The target was a DUF2188 domain-containing protein from Chlorobium, or possibly one domain of it: MKIKQDRTVYVREDGLWVNQLNMDPWTATHHATQNDALFAAREMLKTDGGGELTLLSADGAVEFQEMVCP

The starting binder was an antibody Fv: VH: QVQLVQSGAEVKKPGASVKVSCKASGYTSLLWVDNWMRQAPGQGLEWMGWIQLIGGYTKYADKFQGRVTFTLDTSISTAYMELSRLRSDDTAVYYCARGNWRDYKLAYWGQGTLVTVSS VL: DVVMTQSPLSLPVTLGQPASISCRSSQSLYDSYNGNLLHWYLQKPGQSPQLLIYKASNRASGVPDRFSGSGSGTDFTLKISRVEAEDVGVYYCMQVLQAPYTFGQGTKLEIK

The predicted pose of the binder on its target:
Amino acid sequence: MKIKQDRTVYVREDGLWVNQLNMDPWTATHHATQNDALFAAREMLKTDGGGELTLLSADGAVEFQEMVCP
Amino acid sequence: QVQLVQSGAEVKKPGASVKVSCKASGYTSLLWVDNWMRQAPGQGLEWMGWIQLIGGYTKYADKFQGRVTFTLDTSISTAYMELSRLRSDDTAVYYCARGNWRDYKLAYWGQGTLVTVSS
Amino acid sequence: DVVMTQSPLSLPVTLGQPASISCRSSQSLYDSYNGNLLHWYLQKPGQSPQLLIYKASNRASGVPDRFSGSGSGTDFTLKISRVEAEDVGVYYCMQVLQAPYTFGQGTKLEIK
Repeated sequence: MKIKQDRTVYVREDGLWVNQLNMDPWTATHHATQNDALFAAREMLKTDGGGELTLLSADGAVEFQEMVCP
Repeated sequence: QVQLVQSGAEVKKPGASVKVSCKASGYTSLLWVDNWMRQAPGQGLEWMGWIQLIGGYTKYADKFQGRVTFTLDTSISTAYMELSRLRSDDTAVYYCARGNWRDYKLAYWGQGTLVTVSS
Repeated sequence: DVVMTQSPLSLPVTLGQPASISCRSSQSLYDSYNGNLLHWYLQKPGQSPQLLIYKASNRASGVPDRFSGSGSGTDFTLKISRVEAEDVGVYYCMQVLQAPYTFGQGTKLEIK
């Protein structure tokens, strides 16, 4: 079984930034700023063996994707 | 505003497979998650699982693991649910419903697809 | 799995009278970032379910204000202040705290 560590960062309507684990979206961290959420996502990906990080715009479109290596 | 339109009713024999489609129109977002439910005649609602529009990641209820597959064709805004090795107790109306993780609610439901499994 | 228990299962009501439906969960549905992850749906005869109340107490768009939800943790209530003929159907609570998402057994509201 292949376990994916891919994460998505997006903003809620209340302004809170979310770093979600795509395979289990209930496993998420919440942050005051975009940069804090991105930092958390990158650190978790480095620790968890790497994977793809996606940043979404408020409209739900891709702003960027990057592969984060361990 | 999102509208979900499902494929028509199906009659199947035990042991066959069925593939139900769910075509979305209106507003779209990679934050959408398509959920599948079913409702046997005279019974309540049962959640089968979800598929995320971002990445196509799936979660299946344990009961259906190994028999159900969710897929997406994003070019035609359509989600699919395929249930294999059908048996008579799979007779139900199957629903797709779309939710946004931002809202944590299933606000948009398809009209339902009756699948009848009989010998 | 989170077990959702509704009462009553059958609810005959006189037009214009109030109605109340209870939903209990086998564990708390409260989440510190999202509140109470409990939704209410109405399935009118021959139709697909429609969202009435989300996160225990928020009315969905287009839902009349005679519908209200309350409760927290494990105990939730849907109230209809004055039942109308169009309110006939089966009411379901649904938890979305953790997979598998689960529904109550349903409460069939009928006009007597």

Residues are numbered sequentially along each chain. Binder residues carry VH or VL, and all others belong to the target. Every effect on binding described here, like every structure, came from a model that predicts complexes and rates their interfaces, with nothing measured.

The site combined strand residues, including Y10, R12, L16, H30, T54 and L56, with loops around D6, E13, N22 to P25, and S57 to G60. At the start, CDR-H1 lay against Y10, L56 and G60, while CDR-H2 reached D6, T54 and the N22 loop. CDR-H3 and CDR-L1 met at R12, and CDR-L3 touched W26.

The first design, VH L31V/VL N34Y, ranked far worse than the starting Fv. VH L31 had rested against Y10 and L56, and VL N34 had hydrogen-bonded to R12. The model could not place the mutant reliably, so there were no new contacts to interpret and neither mutation could be singled out.

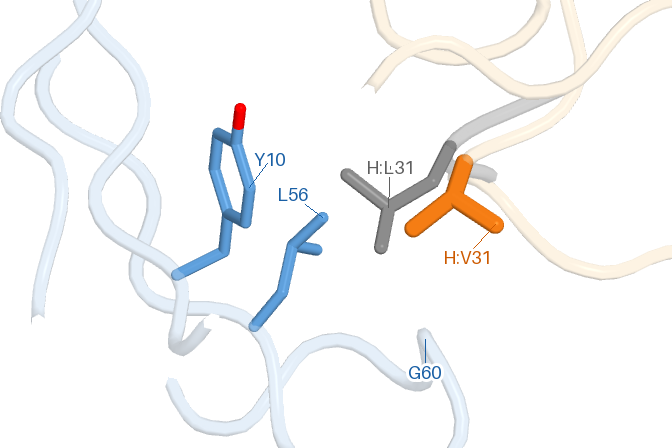
VH L31V beside Y10, L56 and G60, with the old side chain in gray, the new one in orange and target residues in blue. Each close-up shows one of several predicted models, with close polar atoms joined by dashes; the discussion ignores those that don't recur across predictions.

VH R102W/VL N34T came out ahead in the prediction. VH R102 had lain along R12 and E13 and hydrogen-bonded to the backbone of V11 and A58. Tryptophan gave up those bonds, stayed against R12 and E13, and added contact with Y10. VL T34 kept the hydrogen bond to R12 that asparagine had made. A broad indole ring plausibly suited the surface formed by a tyrosine and the long side chains of arginine and glutamate, though this design alone could not divide the credit. Both mutations were carried forward in the new parent.

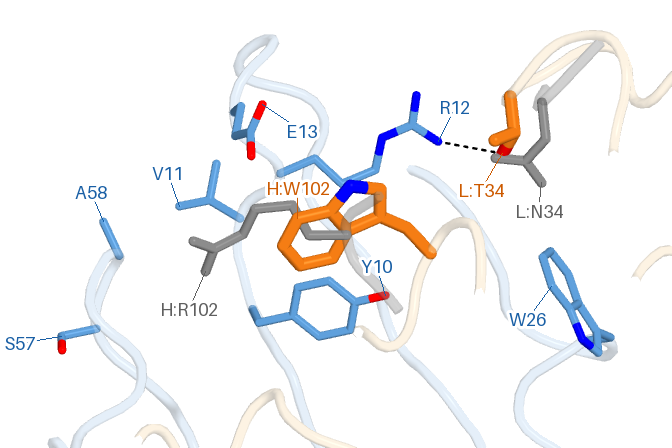
VH R102W/VL N34T with Y10, V11, R12, E13 and A58.

VH Y57N left the ranking about level, and the parent was kept. The tyrosine had hydrogen-bonded to D6 and leaned on N22 and M23, whereas asparagine reached only M23. Elsewhere, VH W101 gained contact with N22 and VH Y104 left W26. The bond to D6 therefore seemed dispensable, or its loss was offset by the rearrangement.

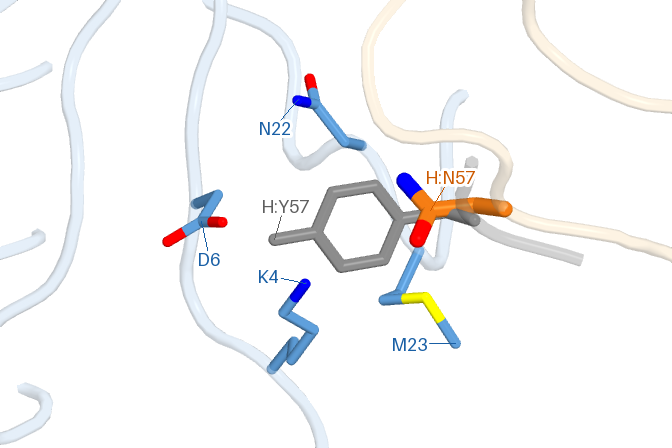
VH Y57N near K4, D6, N22 and M23.

By the model, VH Y27F/Y104D was far less likely to bind. Phenylalanine lacked the hydroxyl of VH Y27, and the hydrogen bond to the D59 backbone disappeared. Aspartate, small and charged, did not replace VH Y104 against W26. In addition, VH L30 lost both L56 and its backbone bond with G60, and VH I54 lost T54. That whole edge of the interface appeared to loosen, through either mutation or both.

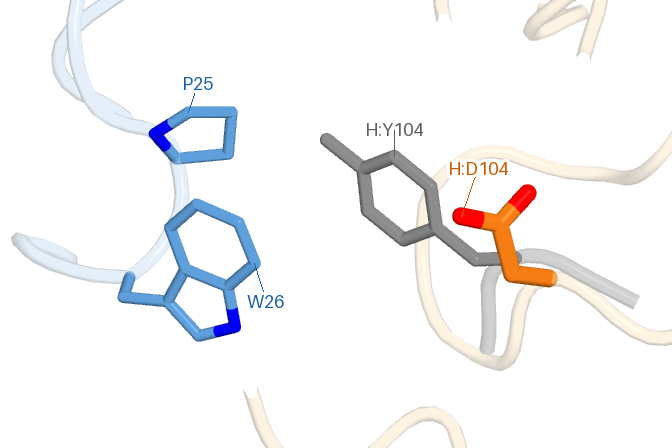
VH Y104D beside P25 and W26.

VH Q52T/VL T34Q came out behind. VH Q52 had hydrogen-bonded to the N22 backbone, which threonine was probably too short to reach. VL Q34 only grazed R12 where threonine had made a hydrogen bond, and VL K55 now sat near R12, bringing positive charges together. Any of these changes could have contributed.

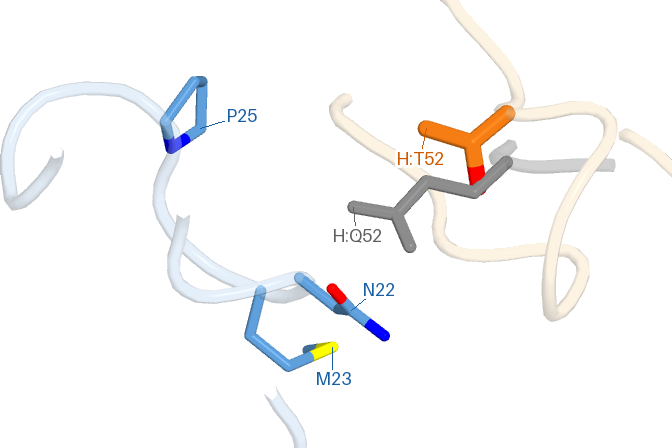
VH Q52T with N22, M23 and P25.

The single mutation VH W102I was far inferior by the score. Isoleucine still met Y10 and R12 but no longer reached E13. The bond from VL T34 to R12 also went, as did the contact of VH Y104 with W26. Hydrophobicity alone was apparently insufficient here, and the span of the flat ring may have helped hold R12 where VL could engage it.

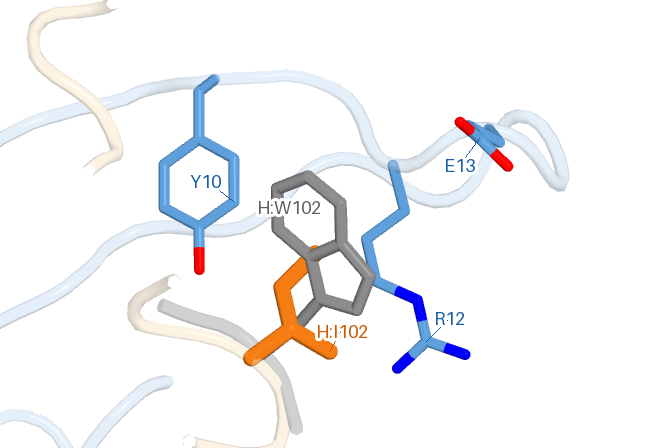
VH W102I against Y10, R12 and E13.

VL Y33S ranked worse than the parent. The backbone hydrogen bond to R12 survived, as did contact with H30, but serine could not cover L16 as tyrosine had. This suggested that the ring was useful for burying that nonpolar strand residue.

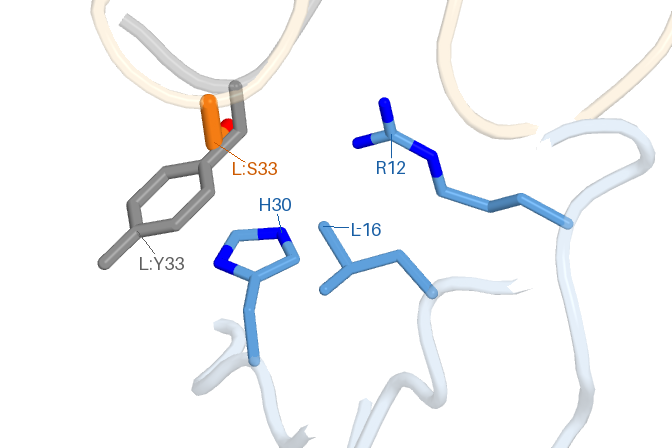
VL Y33S beside R12, L16 and H30.

With VH L30I, the design fell far behind in the prediction. Leucine had sat against L56 while its backbone hydrogen-bonded to that of G60. Isoleucine touched both residues but lacked the bond. The two side chains are equal in size, so the likely problem was shape: isoleucine branches next to the backbone and may have fitted poorly where the chains approached closely.

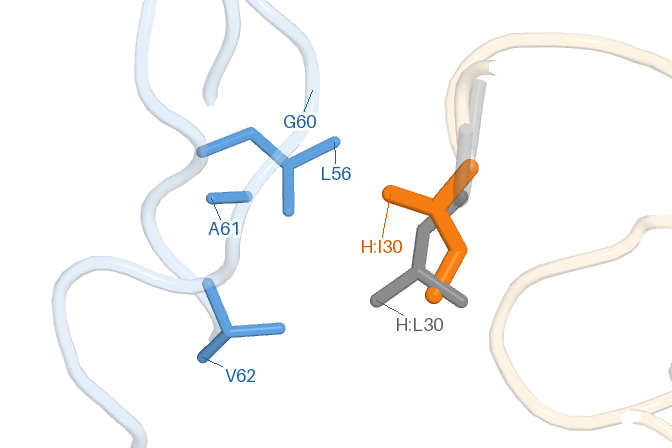
VH L30I with L56, G60, A61 and V62.

VH S29H made binding less likely, by the model. Serine had only brushed D59 and G60. Histidine pressed more fully against them, while VH L31 lost its contact with G60. Extra bulk at this position may have displaced the target loop from a more useful neighbor.

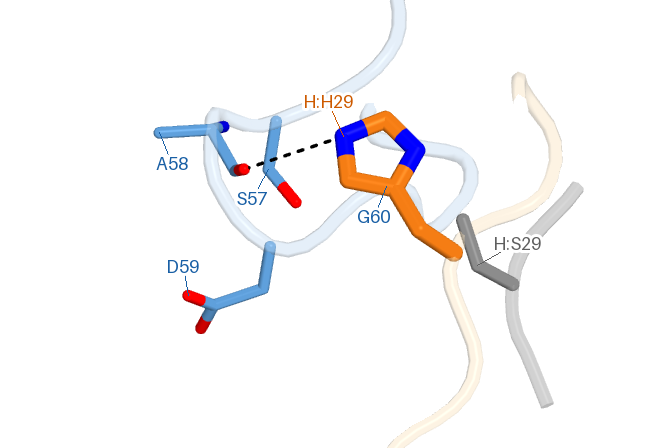
VH S29H beside the target loop from S57 to G60.

VH W102R/Y104W ranked far below the parent. There, VH W102 had covered Y10, R12 and E13, and VH Y104 had touched W26. No dependable arrangement of the mutant complex emerged, so contacts could not explain the drop or assign it to either mutation.

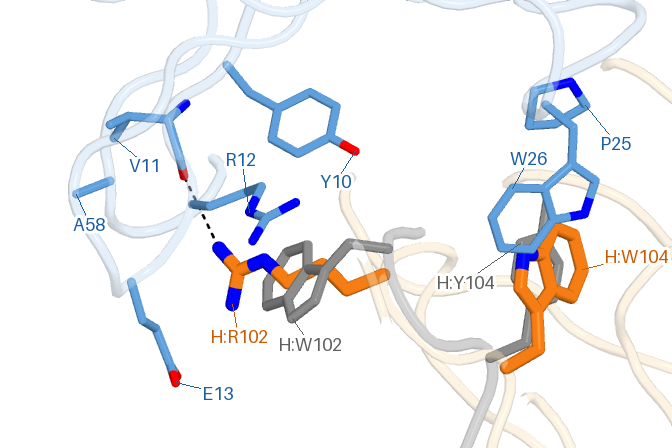
VH W102R/Y104W with Y10, R12, E13, P25 and W26.

By the score, VH W102R/VL Y101F was far inferior. Arginine formed a salt bridge with E13 but left Y10, and VL T34 lost its bond to R12. Phenylalanine replaced the hydrogen bond from VL Y101 to W26 with nonpolar contact, while W26 also picked up VH W50 and a backbone bond with VL L97. These gains evidently did not make up for what the pair removed.

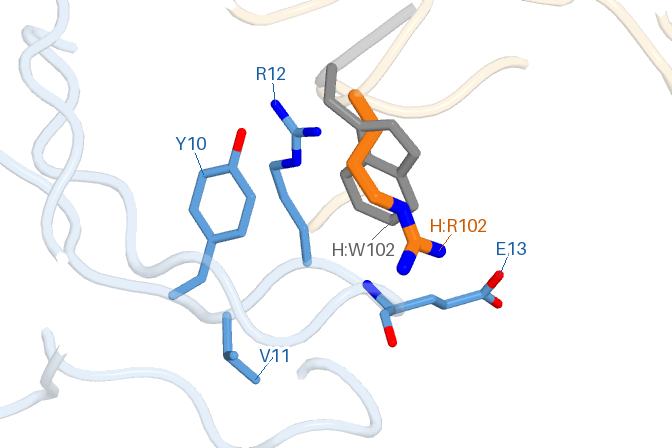
VH W102R near Y10, V11, R12 and E13.

The model judged VH S29E/Y57L far less likely to bind, and gave it no trustworthy placement. Glutamate would have put a negative charge near D59, which serine had lightly touched. Leucine could not have made the tyrosine's bond to D6, although VH Y57N had lost that bond with little effect. Charge repulsion was thus a possible cause, but remained conjecture.

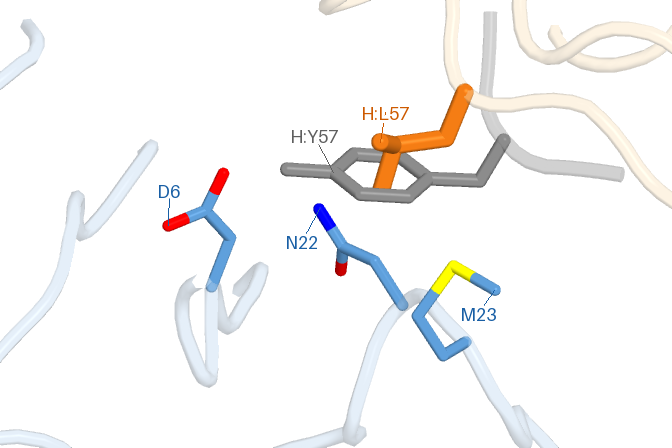
VH Y57L beside D6, N22 and M23.

VH W50F/I54S came out behind the parent. Both side chains shrank: phenylalanine scarcely reached P25, where tryptophan had rested, and serine gave up T54 for a glancing contact with T8. VH Q52 also lost its bond to the N22 backbone, while VH Y57 gained one to the backbone of M23. Thinner nonpolar coverage was a reasonable explanation, with the share of each mutation unknown.

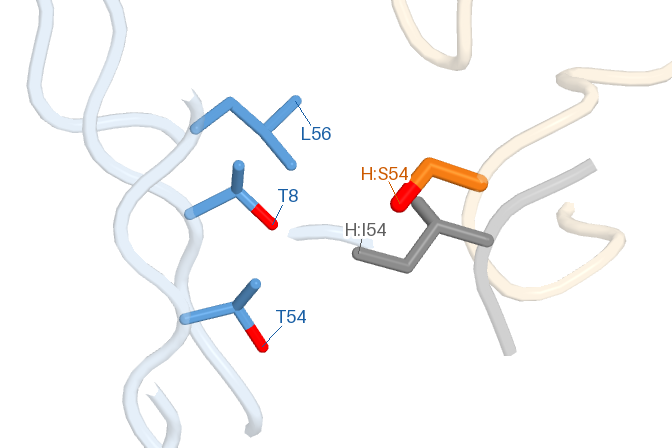
VH I54S with T8, T54 and L56.

VH L31N was inferior by the score. Leucine had bridged Y10, L56 and G60, and asparagine retained only G60. VH L30 also came away from L56, which VH I54 now touched. A polar amide, though similar in size to leucine, seemed a poor match for the hydrophobic patch of Y10 and L56.

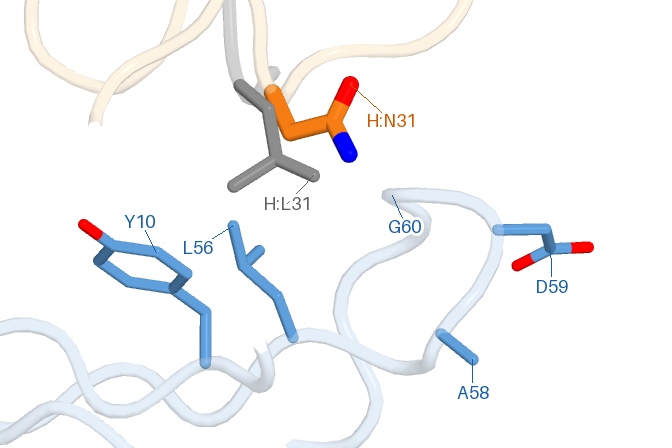
VH L31N beside Y10, L56 and G60.

VH W101M was more likely to bind, by the model. Tryptophan had contacted Y10, Q20 and P25, while methionine kept only Y10. Contacts from VH I54 to T54 and from VH Y104 to W26 disappeared as well, so the contacts did not explain the gain. A slimmer, flexible side chain may simply have settled more easily beside Y10. This design became the parent, adding VH M101 to VH W102 and VL T34.

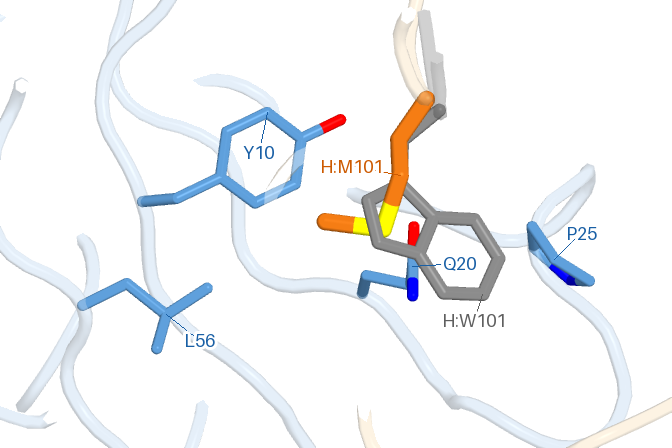
VH W101M with Y10, Q20, P25 and L56.

VH W102R/VL T34N, which restored the starting residues at those positions, ranked far worse than this parent. Arginine touched Y10, bonded to the backbone of V11 and A58 and formed a salt bridge with E13, but no longer lay against R12. VL N34 kept the hydrogen bond to R12. Further contacts appeared from VH S29 to the D59 backbone, VH I54 to T54 and VH Y57 to D6. A richer polar network thus did not translate into better predicted binding.

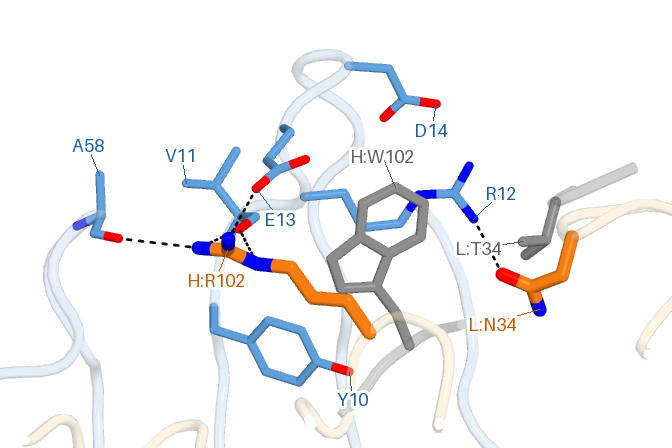
VH W102R/VL T34N near Y10, V11, R12, E13 and A58.

The prediction put VH L30V/L31I far behind. Valine preserved both the L56 contact and the backbone bond with G60. Isoleucine held G60 but lost Y10 and L56, and VH Q52 gained a bond to Q20. Uncovering the hydrophobic patch was a plausible cost, as with VH L31N. However, both new residues branched next to the backbone, and after VH L30I the valine could not be assumed harmless.

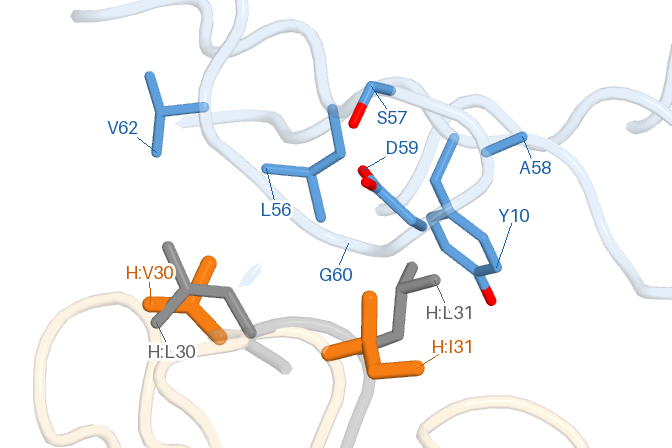
VH L30V/L31I with Y10, L56, G60 and V62.

VH W102R on its own ranked far worse. Arginine contacted Y10 and R12, bonded to the V11 backbone and paired with E13, while VH I54 gained T8 and T54. This design isolated the preference for tryptophan, which the contacts alone did not account for. Burying and ordering a flexible, charged side chain may have cost more than its polar bonds returned.

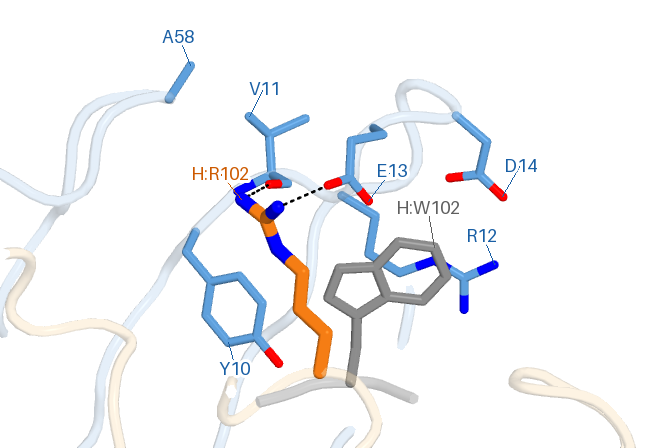
VH W102R beside Y10, V11, R12, E13 and A58.

The best design overall was VH W101M/R102W with VL N34T: VH: QVQLVQSGAEVKKPGASVKVSCKASGYTSLLWVDNWMRQAPGQGLEWMGWIQLIGGYTKYADKFQGRVTFTLDTSISTAYMELSRLRSDDTAVYYCARGNMWDYKLAYWGQGTLVTVSS VL: DVVMTQSPLSLPVTLGQPASISCRSSQSLYDSYTGNLLHWYLQKPGQSPQLLIYKASNRASGVPDRFSGSGSGTDFTLKISRVEAEDVGVYYCMQVLQAPYTFGQGTKLEIK

It ranked far better than the starting Fv, and its interface was predicted with moderate confidence.

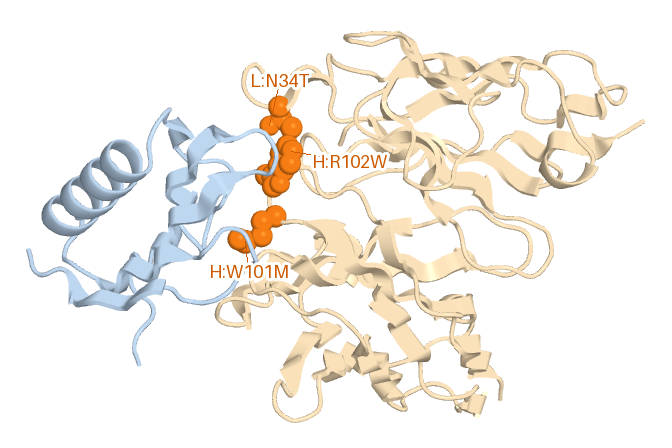
The final complex, with the target in pale blue, the binder in pale orange and side chains that differ from the start as orange spheres.

The predictions favored a binder that covered Y10, R12 and L56 with well-fitted nonpolar and aromatic side chains. The clearest preference was for tryptophan at VH 102, spanning Y10, R12 and E13, and methionine was preferred to tryptophan beside it at VH 101. Leucine did best at VH 30 and VH 31, covering L56 and Y10 alongside a backbone bond to G60. Tyrosine at VL 33 covered L16 and H30. Less firmly, since they were only changed in pairs, the predictions supported a small hydrogen-bonding residue at VL 34 facing R12, glutamine at VH 52 reaching the N22 backbone, and tryptophan at VH 50 over P25. VH 57 tolerated asparagine.

The predictions disfavored arginine at VH 102, even with a salt bridge to E13, and isoleucine there too. They also went against early-branching replacements for the CDR-H1 leucines, a polar residue at VH 31, added bulk at VH 29 and loss of the ring at VL 33.